# Mutational Analysis of a Nanobody Against an Archaeal DUF115 Protein

The target was a DUF115 domain-containing protein from Archaea.

Target sequence: MIFNKTKFGKIWIDQNKYKHDIYLYPDGTIEKRDKSHSPRIGGHRSLSEWEINKILEQNPEIVIIGMGQSGVLPFTEKVEEILDKLDNRDDIEVIKGNTPDILDKTNNALTSGKKVAGIFHTTC

Starting nanobody, numbered sequentially along the chain: EVQLVESGGGLVQPGGSLTLSCAASGFTFSSRKMAWYRQAPGKKRELVAFIRRSGSTLYMDSVKGRFTISRDNAKNSVYLQMNSLRAEDTAVYYCAASRQLFDVDSWGQGTLVTVSS

Backbone model:
Amino acid sequence: MIFNKTKFGKIWIDQNKYKHDIYLYPDGTIEKRDKSHSPRIGGHRSLSEWEINKILEQNPEIVIIGMGQSGVLPFTEKVEEILDKLDNRDDIEVIKGNTPDILDKTNNALTSGKKVAGIFHTTC
Amino acid sequence: EVQLVESGGGLVQPGGSLTLSCAASGFTFSSRKMAWYRQAPGKKRELVAFIRRSGSTLYMDSVKGRFTISRDNAKNSVYLQMNSLRAEDTAVYYCAASRQLFDVDSWGQGTLVTVSS
Repeated sequence: MIFNKTKFGKIWIDQNKYKHDIYLYPDGTIEKRDKSHSPRIGGHRSLSEWEINKILEQNPEIVIIGMGQSGVLPFTEKVEEILDKLDNRDDIEVIKGNTPDILDKTNNALTSGKKVAGIFHTTC
Repeated sequence: EVQLVESGGGLVQPGGSLTLSCAASGFTFSSRKMAWYRQAPGKKRELVAFIRRSGSTLYMDSVKGRFTISRDNAKNSVYLQMNSLRAEDTAVYYCAASRQLFDVDSWGQGTLVTVSS
């Protein structure tokens, strides 16, 4: 699996073009992001507690958070608390950044032999 | 000023061993995650081994079982024990201080390891 490139509202993974935000699961499954649990913060759909719990269900060792082309993805208070707790753990790594800048790190993680999950915001 | 100084590189025969060392200064060493990266000619710099503040480790599959990363917080040092060396391990090896995996904020100058008959 190779994350090839991203443009506003789009991400290319292997031979597939996705015109929306996606989840990556440790089994290699790609799923369309479900924003229905995400309250708006400053006019943007936030990363929700529901979404973080969903990507953590398969016990990933590495979690990738693509923050959008300009890094505008807001977090709820609950997600901020969860990420703070994860930062204190020694069995999981959380990698955040602007989605164009995170692709090489994602590809490195996918070749590490570790369980990788992620969320990739593709717009702002 | 943050400084990372690698040593222990050299020429070694296939199947041989080397120990790389990295002396750190200019930051609170025990609060930082550490790593070894390598860069072979014409290739991108790649992670070799990663060690967390607690001492737990992560290895690339190509070196797993052959290389061991360790740290000594009392000496502000990180080490890479390389065993069963192969020609494909030939590279410049870099010590790195990281906030998170793949989030390097400081690099050493590198030390060359050449594996050749």

All structures and binding outcomes described here were computed, and none was measured.

## 1. R52L

Compared with the starting design, the candidate carrying R52L in CDR2 showed a large loss of predicted affinity. Binder R52 had formed a salt bridge with target E93 while lying against target D90 and hydrogen bonding to its backbone. With leucine, the nanobody could not be placed reliably. Leucine offers neither a charge nor a side-chain hydrogen-bond donor, which probably made it a poor partner for this acidic patch.

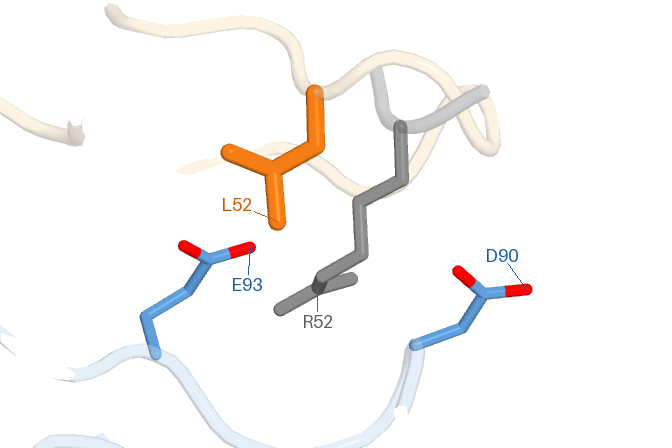
R52L beside target D90 and E93, with the old side chain in gray, the new one in orange and target residues in blue. Only one of the repeated predictions is pictured each time, with dashes for its possible hydrogen bonds; the description keeps to bonds found in a majority of the models.

## 2. S54H

Predicted binding was weaker after the CDR2 mutation S54H, so the starting design remained the parent. The serine had rested against D90 in a target loop and formed a hydrogen bond with it, whereas the histidine candidate had no dependable binding orientation. An imidazole ring may have been too bulky for a site that accommodated a small hydroxyl group.

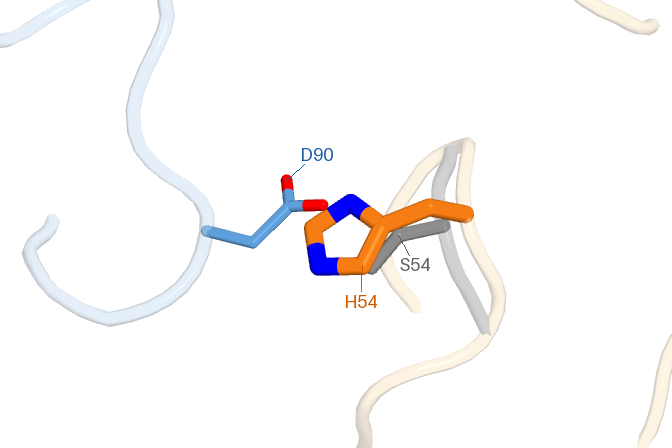
S54H near target D90, with the variant laid onto the parent's pose.

## 3. S98E

According to the prediction, S98E in CDR3 made the nanobody better at holding the target, and this candidate became the parent. Neither serine nor glutamate made a persistent target contact, but the interface changed elsewhere. Binder S56 settled against target D90, binder Q100 gained a hydrogen bond to the backbone of target K96, and binder D103 formed a salt bridge with target K105. Binder F102 meanwhile lost contact with target I95. The glutamate may therefore have acted indirectly, by altering how CDR3 was presented.

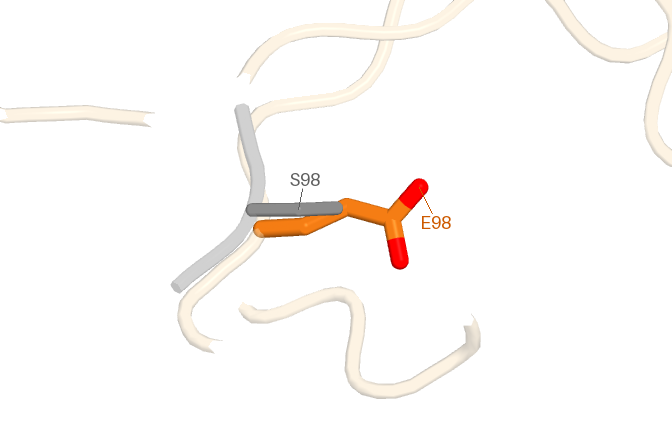
S98E, with no target residue close enough to be drawn.

## 4. R32Y

With R32Y in CDR1, computed affinity improved over the parent, and the mutation was carried forward alongside S98E. Position 32 did not steadily engage the target before or after the change, so the contacts did not explain the gain.

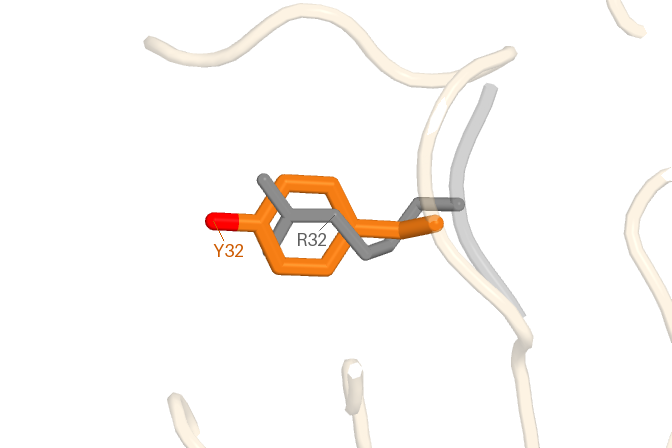
R32Y, with no target residue near enough to appear.

## 5. S56D

Relative to the parent, the candidate bearing S56D in CDR2 lost predicted affinity and was set aside. The serine had touched target D90 and hydrogen bonded to it. In a shifted pose, the aspartate instead formed a salt bridge with target K114 and lay near the like charge of target E61.

Binder K33 gained packing against target E93, and binder R52 reached target D91 and the backbone of target E61. However, binder Y59 and D61 lost their respective backbone hydrogen bond and salt bridge to target K114, and binder M60 left target S112. Repulsion between the new carboxylate and D90 plausibly displaced the nanobody, at a cost the new contacts did not repay.

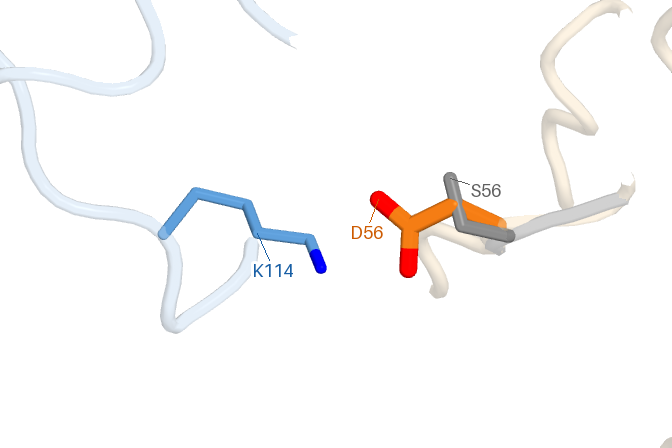
S56D and target K114, with the parent laid onto the new pose.

## 6. K33R

Modelled binding weakened after K33R in CDR1, and the lysine was retained. In the parent, K33 formed salt bridges with target D87 and E93, and arginine kept the same partners. The contacts thus gave no clear reason for the decline, although the result suggested that positive charge alone did not define what this position needed.

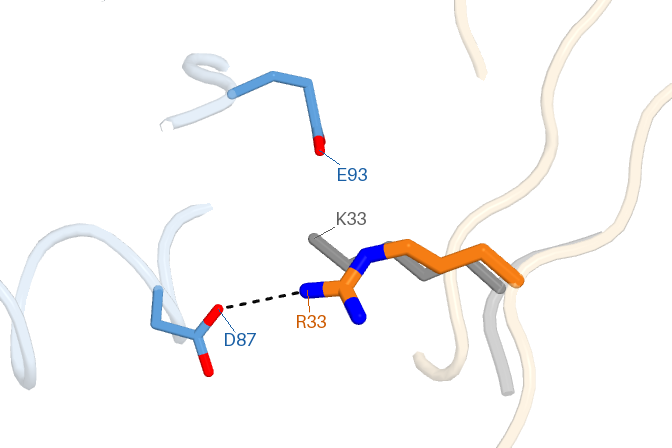
K33R beside target D87 and E93.

## 7. S56R

The CDR2 mutation S56R was predicted to make the nanobody far worse at holding the target. Arginine still lay against target D90 and replaced the serine's hydrogen bond with a salt bridge, an apparently favorable exchange that did not account for the loss. Since both an acidic and a basic replacement fared worse than serine, a small, neutral side chain seemed best suited to this position.

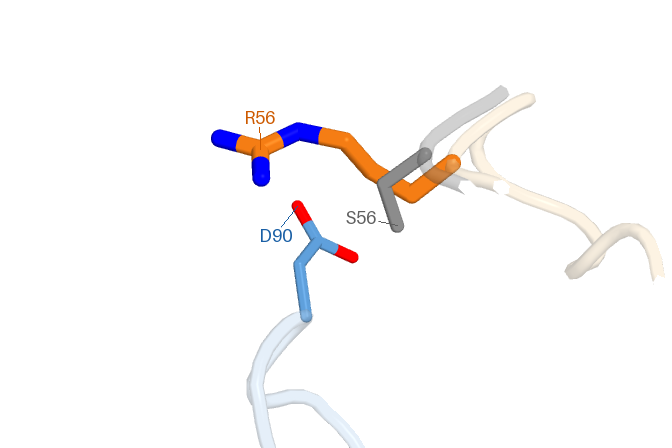
S56R beside target D90.

## 8. L101R

With L101R in CDR3, computed affinity fell far below that of the parent. The leucine had nestled against I62, E93 and I95 on the target's strands, while the arginine candidate yielded no well-defined complex. The isoleucines offered a nonpolar surface, where burying a charged guanidinium group would probably be costly even with E93 nearby.

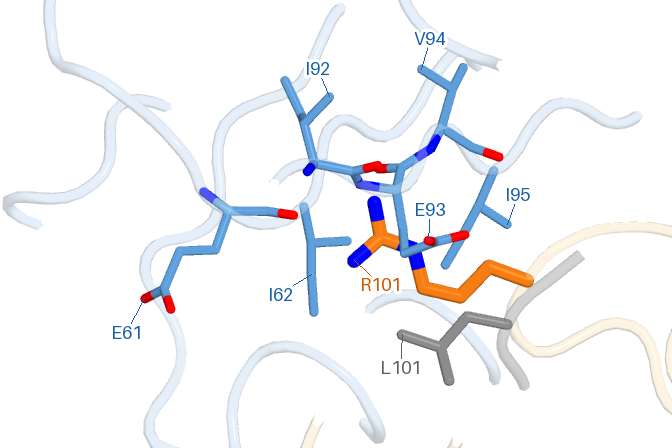
L101R laid onto the parent's pose, among target E61, I62, I92, E93, V94 and I95.

## 9. F102L

In comparison with the parent, the candidate carrying F102L in CDR3 showed a steep drop in predicted affinity. The phenylalanine had covered K105, N108 and A109 on a target helix, and its replacement left the binding mode uncertain. Leucine preserved hydrophobic character, so the size or flat shape of the aromatic ring was probably important.

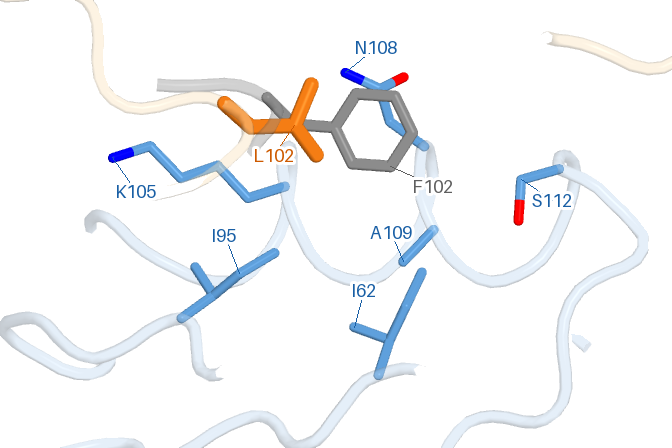
F102L with target I62, I95, K105, N108, A109 and S112.

## 10. Q100N

Binding was expected to be much weaker after Q100N in CDR3. The glutamine had lain along target I95 and hydrogen bonded to the backbone of target K96, but no reliable pose emerged with asparagine. This mutation kept the amide and removed one methylene group, suggesting that the side chain needed its full length to reach the target strand.

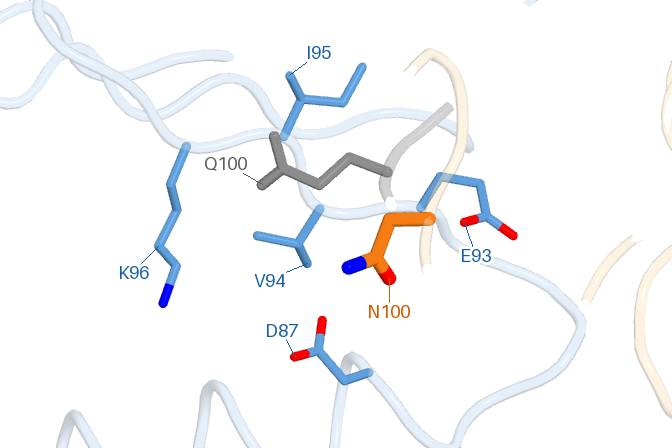
Q100N with target D87, E93, V94, I95 and K96.

## 11. Q100Y

In the prediction, Q100Y left the nanobody much less able to hold the target. The complex became too uncertain to show whether tyrosine could replace the glutamine's contacts with target I95 and K96. Tyrosine has ample reach and can form hydrogen bonds, but its rigid ring may have fitted poorly so close to the target backbone.

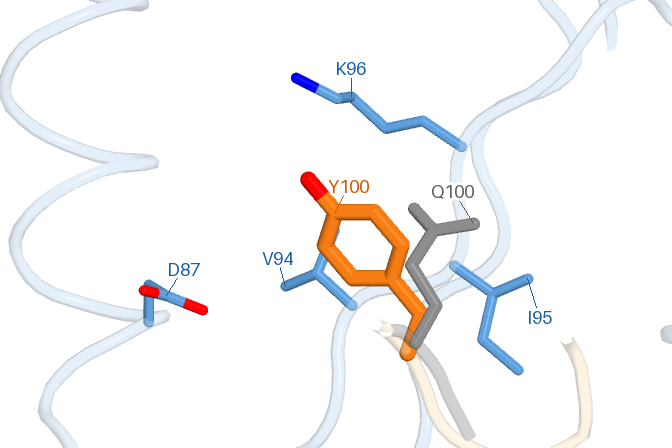
Q100Y laid onto the parent's pose, near target D87, V94, I95 and K96.

## 12. Q100L

For Q100L, modelled affinity was greatly diminished, and the parent kept its glutamine. The candidate adopted no trustworthy pose. Leucine could in principle lie against target I95, but its side chain cannot hydrogen bond to the backbone of target K96. Nonpolar contact alone therefore appeared insufficient here.

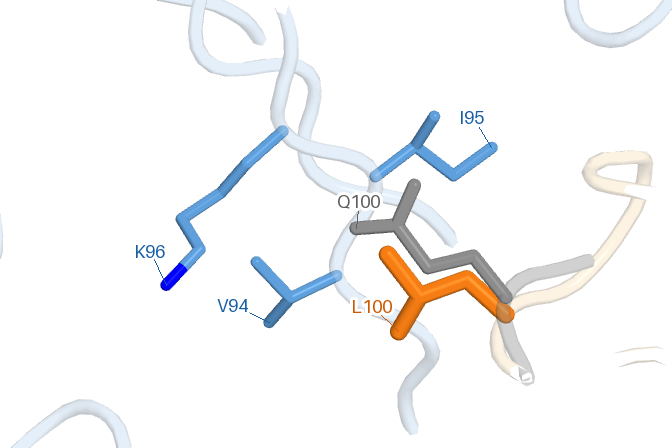
Q100L laid onto the parent's pose, near target V94, I95 and K96.

## 13. D103W

Against the parent, the candidate carrying D103W in CDR3 gained predicted affinity, and it became the new parent. The aspartate had touched target K105 and formed a salt bridge with it. Tryptophan gave up the charge pairing but stayed against K105 and extended across target I95, G97, D101 and I102. Its broad indole ring spanned strand and helix, and the added burial probably outweighed a salt bridge that had to compete with water.

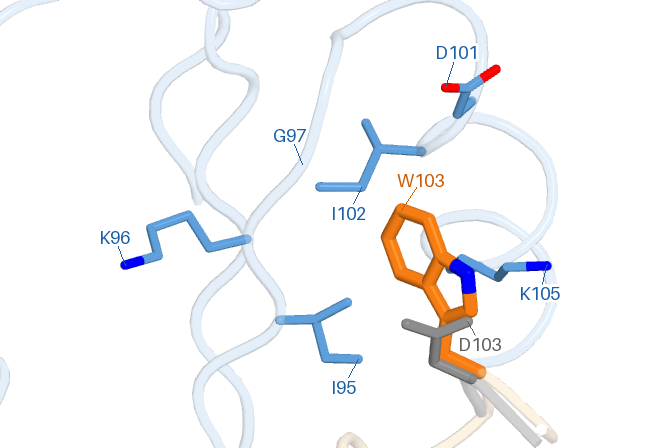
D103W with target I95, K96, G97, D101, I102 and K105.

## 14. R52N

Predicted binding was far weaker after R52N in CDR2. Asparagine preserved the hydrogen bond to the backbone of target D90, but it no longer packed against that residue, and a hydrogen bond replaced the salt bridge to target E93.

Hydrogen bonds also changed elsewhere. Binder R53 and S56 gained them to the backbones of target D87 and D90, respectively, and the backbone of binder F102 bonded to target K105. Binder S56 lost its earlier bond to D90, binder K44 its bond to target N108, and binder Y59 its backbone bond to target K114. Together with R52L, this implied that arginine's charge and reach both suited the site, and that polarity alone could not replace them.

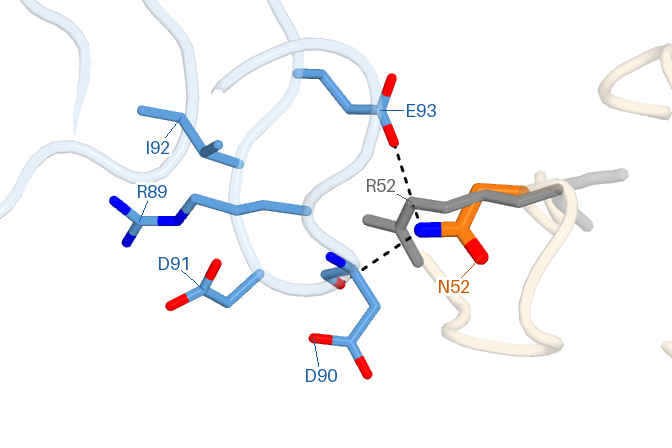
R52N with target R89, D90, D91, I92 and E93.

## 15. T57P

According to the prediction, T57P in CDR2 improved the nanobody's hold on the target, and the mutation was incorporated into the parent. Neither residue maintained a target contact, and binder S56 lost its hydrogen bond to target D90, so the contacts left the gain unexplained. Proline restricts backbone motion and may have steadied CDR2 in a conformation suited to binding.

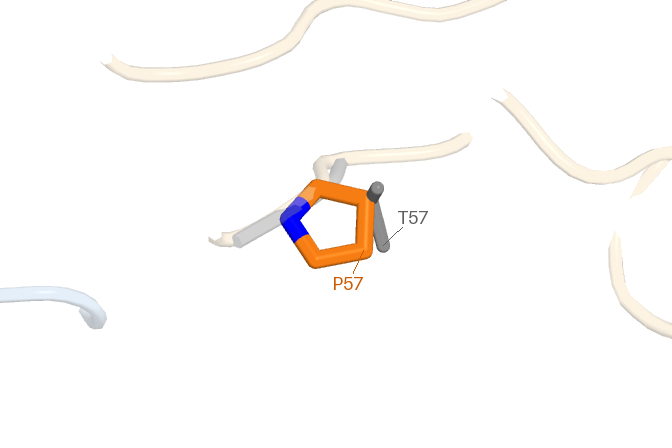
T57P, with no target residue close enough to be shown.

## 16. Q100R

With Q100R in CDR3, computed affinity declined sharply from that of the parent. Whereas glutamine had engaged target I95 and the backbone of target K96, the arginine candidate could not be positioned with confidence. Arginine can donate hydrogen bonds, but it is longer and charged. As with the earlier replacements, the likely requirement was a neutral amide at the particular distance glutamine provided.

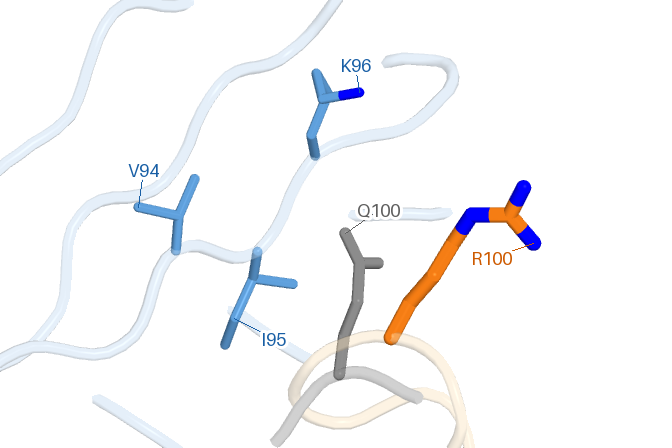
Q100R laid onto the parent's pose, near target V94, I95 and K96.

## 17. F50A

Compared with the parent, the candidate carrying F50A in CDR2 showed a large loss of predicted affinity and was not retained. The phenylalanine had pressed against target E93, while alanine made no lasting target contact. Salt bridges from binder K33 to target D87 and from binder D61 to target K114 also disappeared, as did the contact of binder L101 with target I62. These scattered losses suggested that the ring helped seat the wider interface.

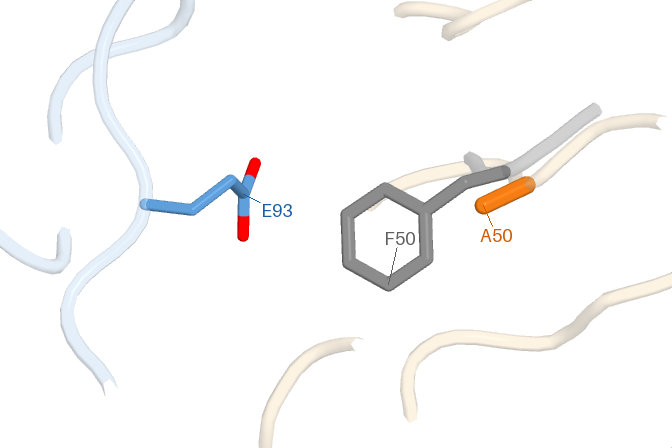
F50A beside target E93.

## The resulting design and the target's preferences

The best design combined R32Y/T57P/S98E/D103W. Its predicted binding was far better than that of the starting nanobody, and its interface was modelled with confidence.

Final sequence: EVQLVESGGGLVQPGGSLTLSCAASGFTFSSYKMAWYRQAPGKKRELVAFIRRSGSPLYMDSVKGRFTISRDNAKNSVYLQMNSLRAEDTAVYYCAAERQLFWVDSWGQGTLVTVSS

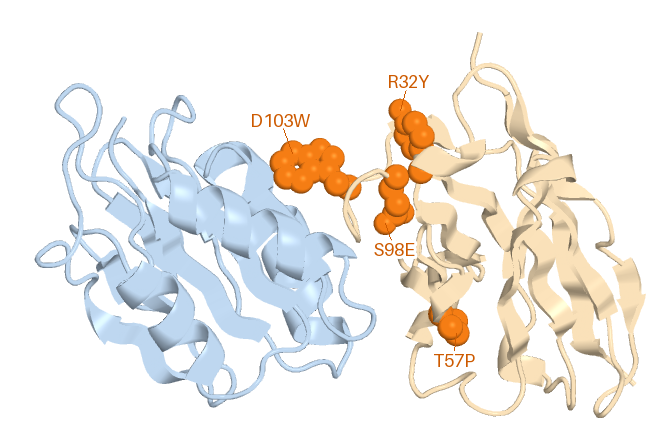
The whole final complex, with the target in pale blue, the binder in pale orange and side chains that differ from the start as orange spheres.

At the target's acidic patch of D87, D90 and E93, the predictions favored specific basic residues on the binder: arginine at 52 and lysine at 33, supported by an aromatic ring at 50. Small, neutral serines were preferred at 54 and 56, beside target D90. Binder R53 also paired with target D87, and binder residues 58 to 61 met target S112 and K114, although these positions were not varied.

On the adjoining strands and helix, around target I95, the predictions favored a largely hydrophobic stretch of CDR3, with leucine at 101, phenylalanine at 102 and tryptophan at 103. Glutamine at 100 supplied a polar link to the backbone of target K96. Outside the direct contacts, binder Y32, P57 and E98 were each favored, for reasons that remained uncertain.

The predictions argued against removing the charge at binder position 52, adding bulk at 54, introducing charge at 56 or 101, shrinking the aromatic residues at 50 and 102, or replacing Q100. Even the conservative mutations K33R and Q100N lowered predicted affinity, so this target appeared to require side chains matched in length and shape as well as in chemical class.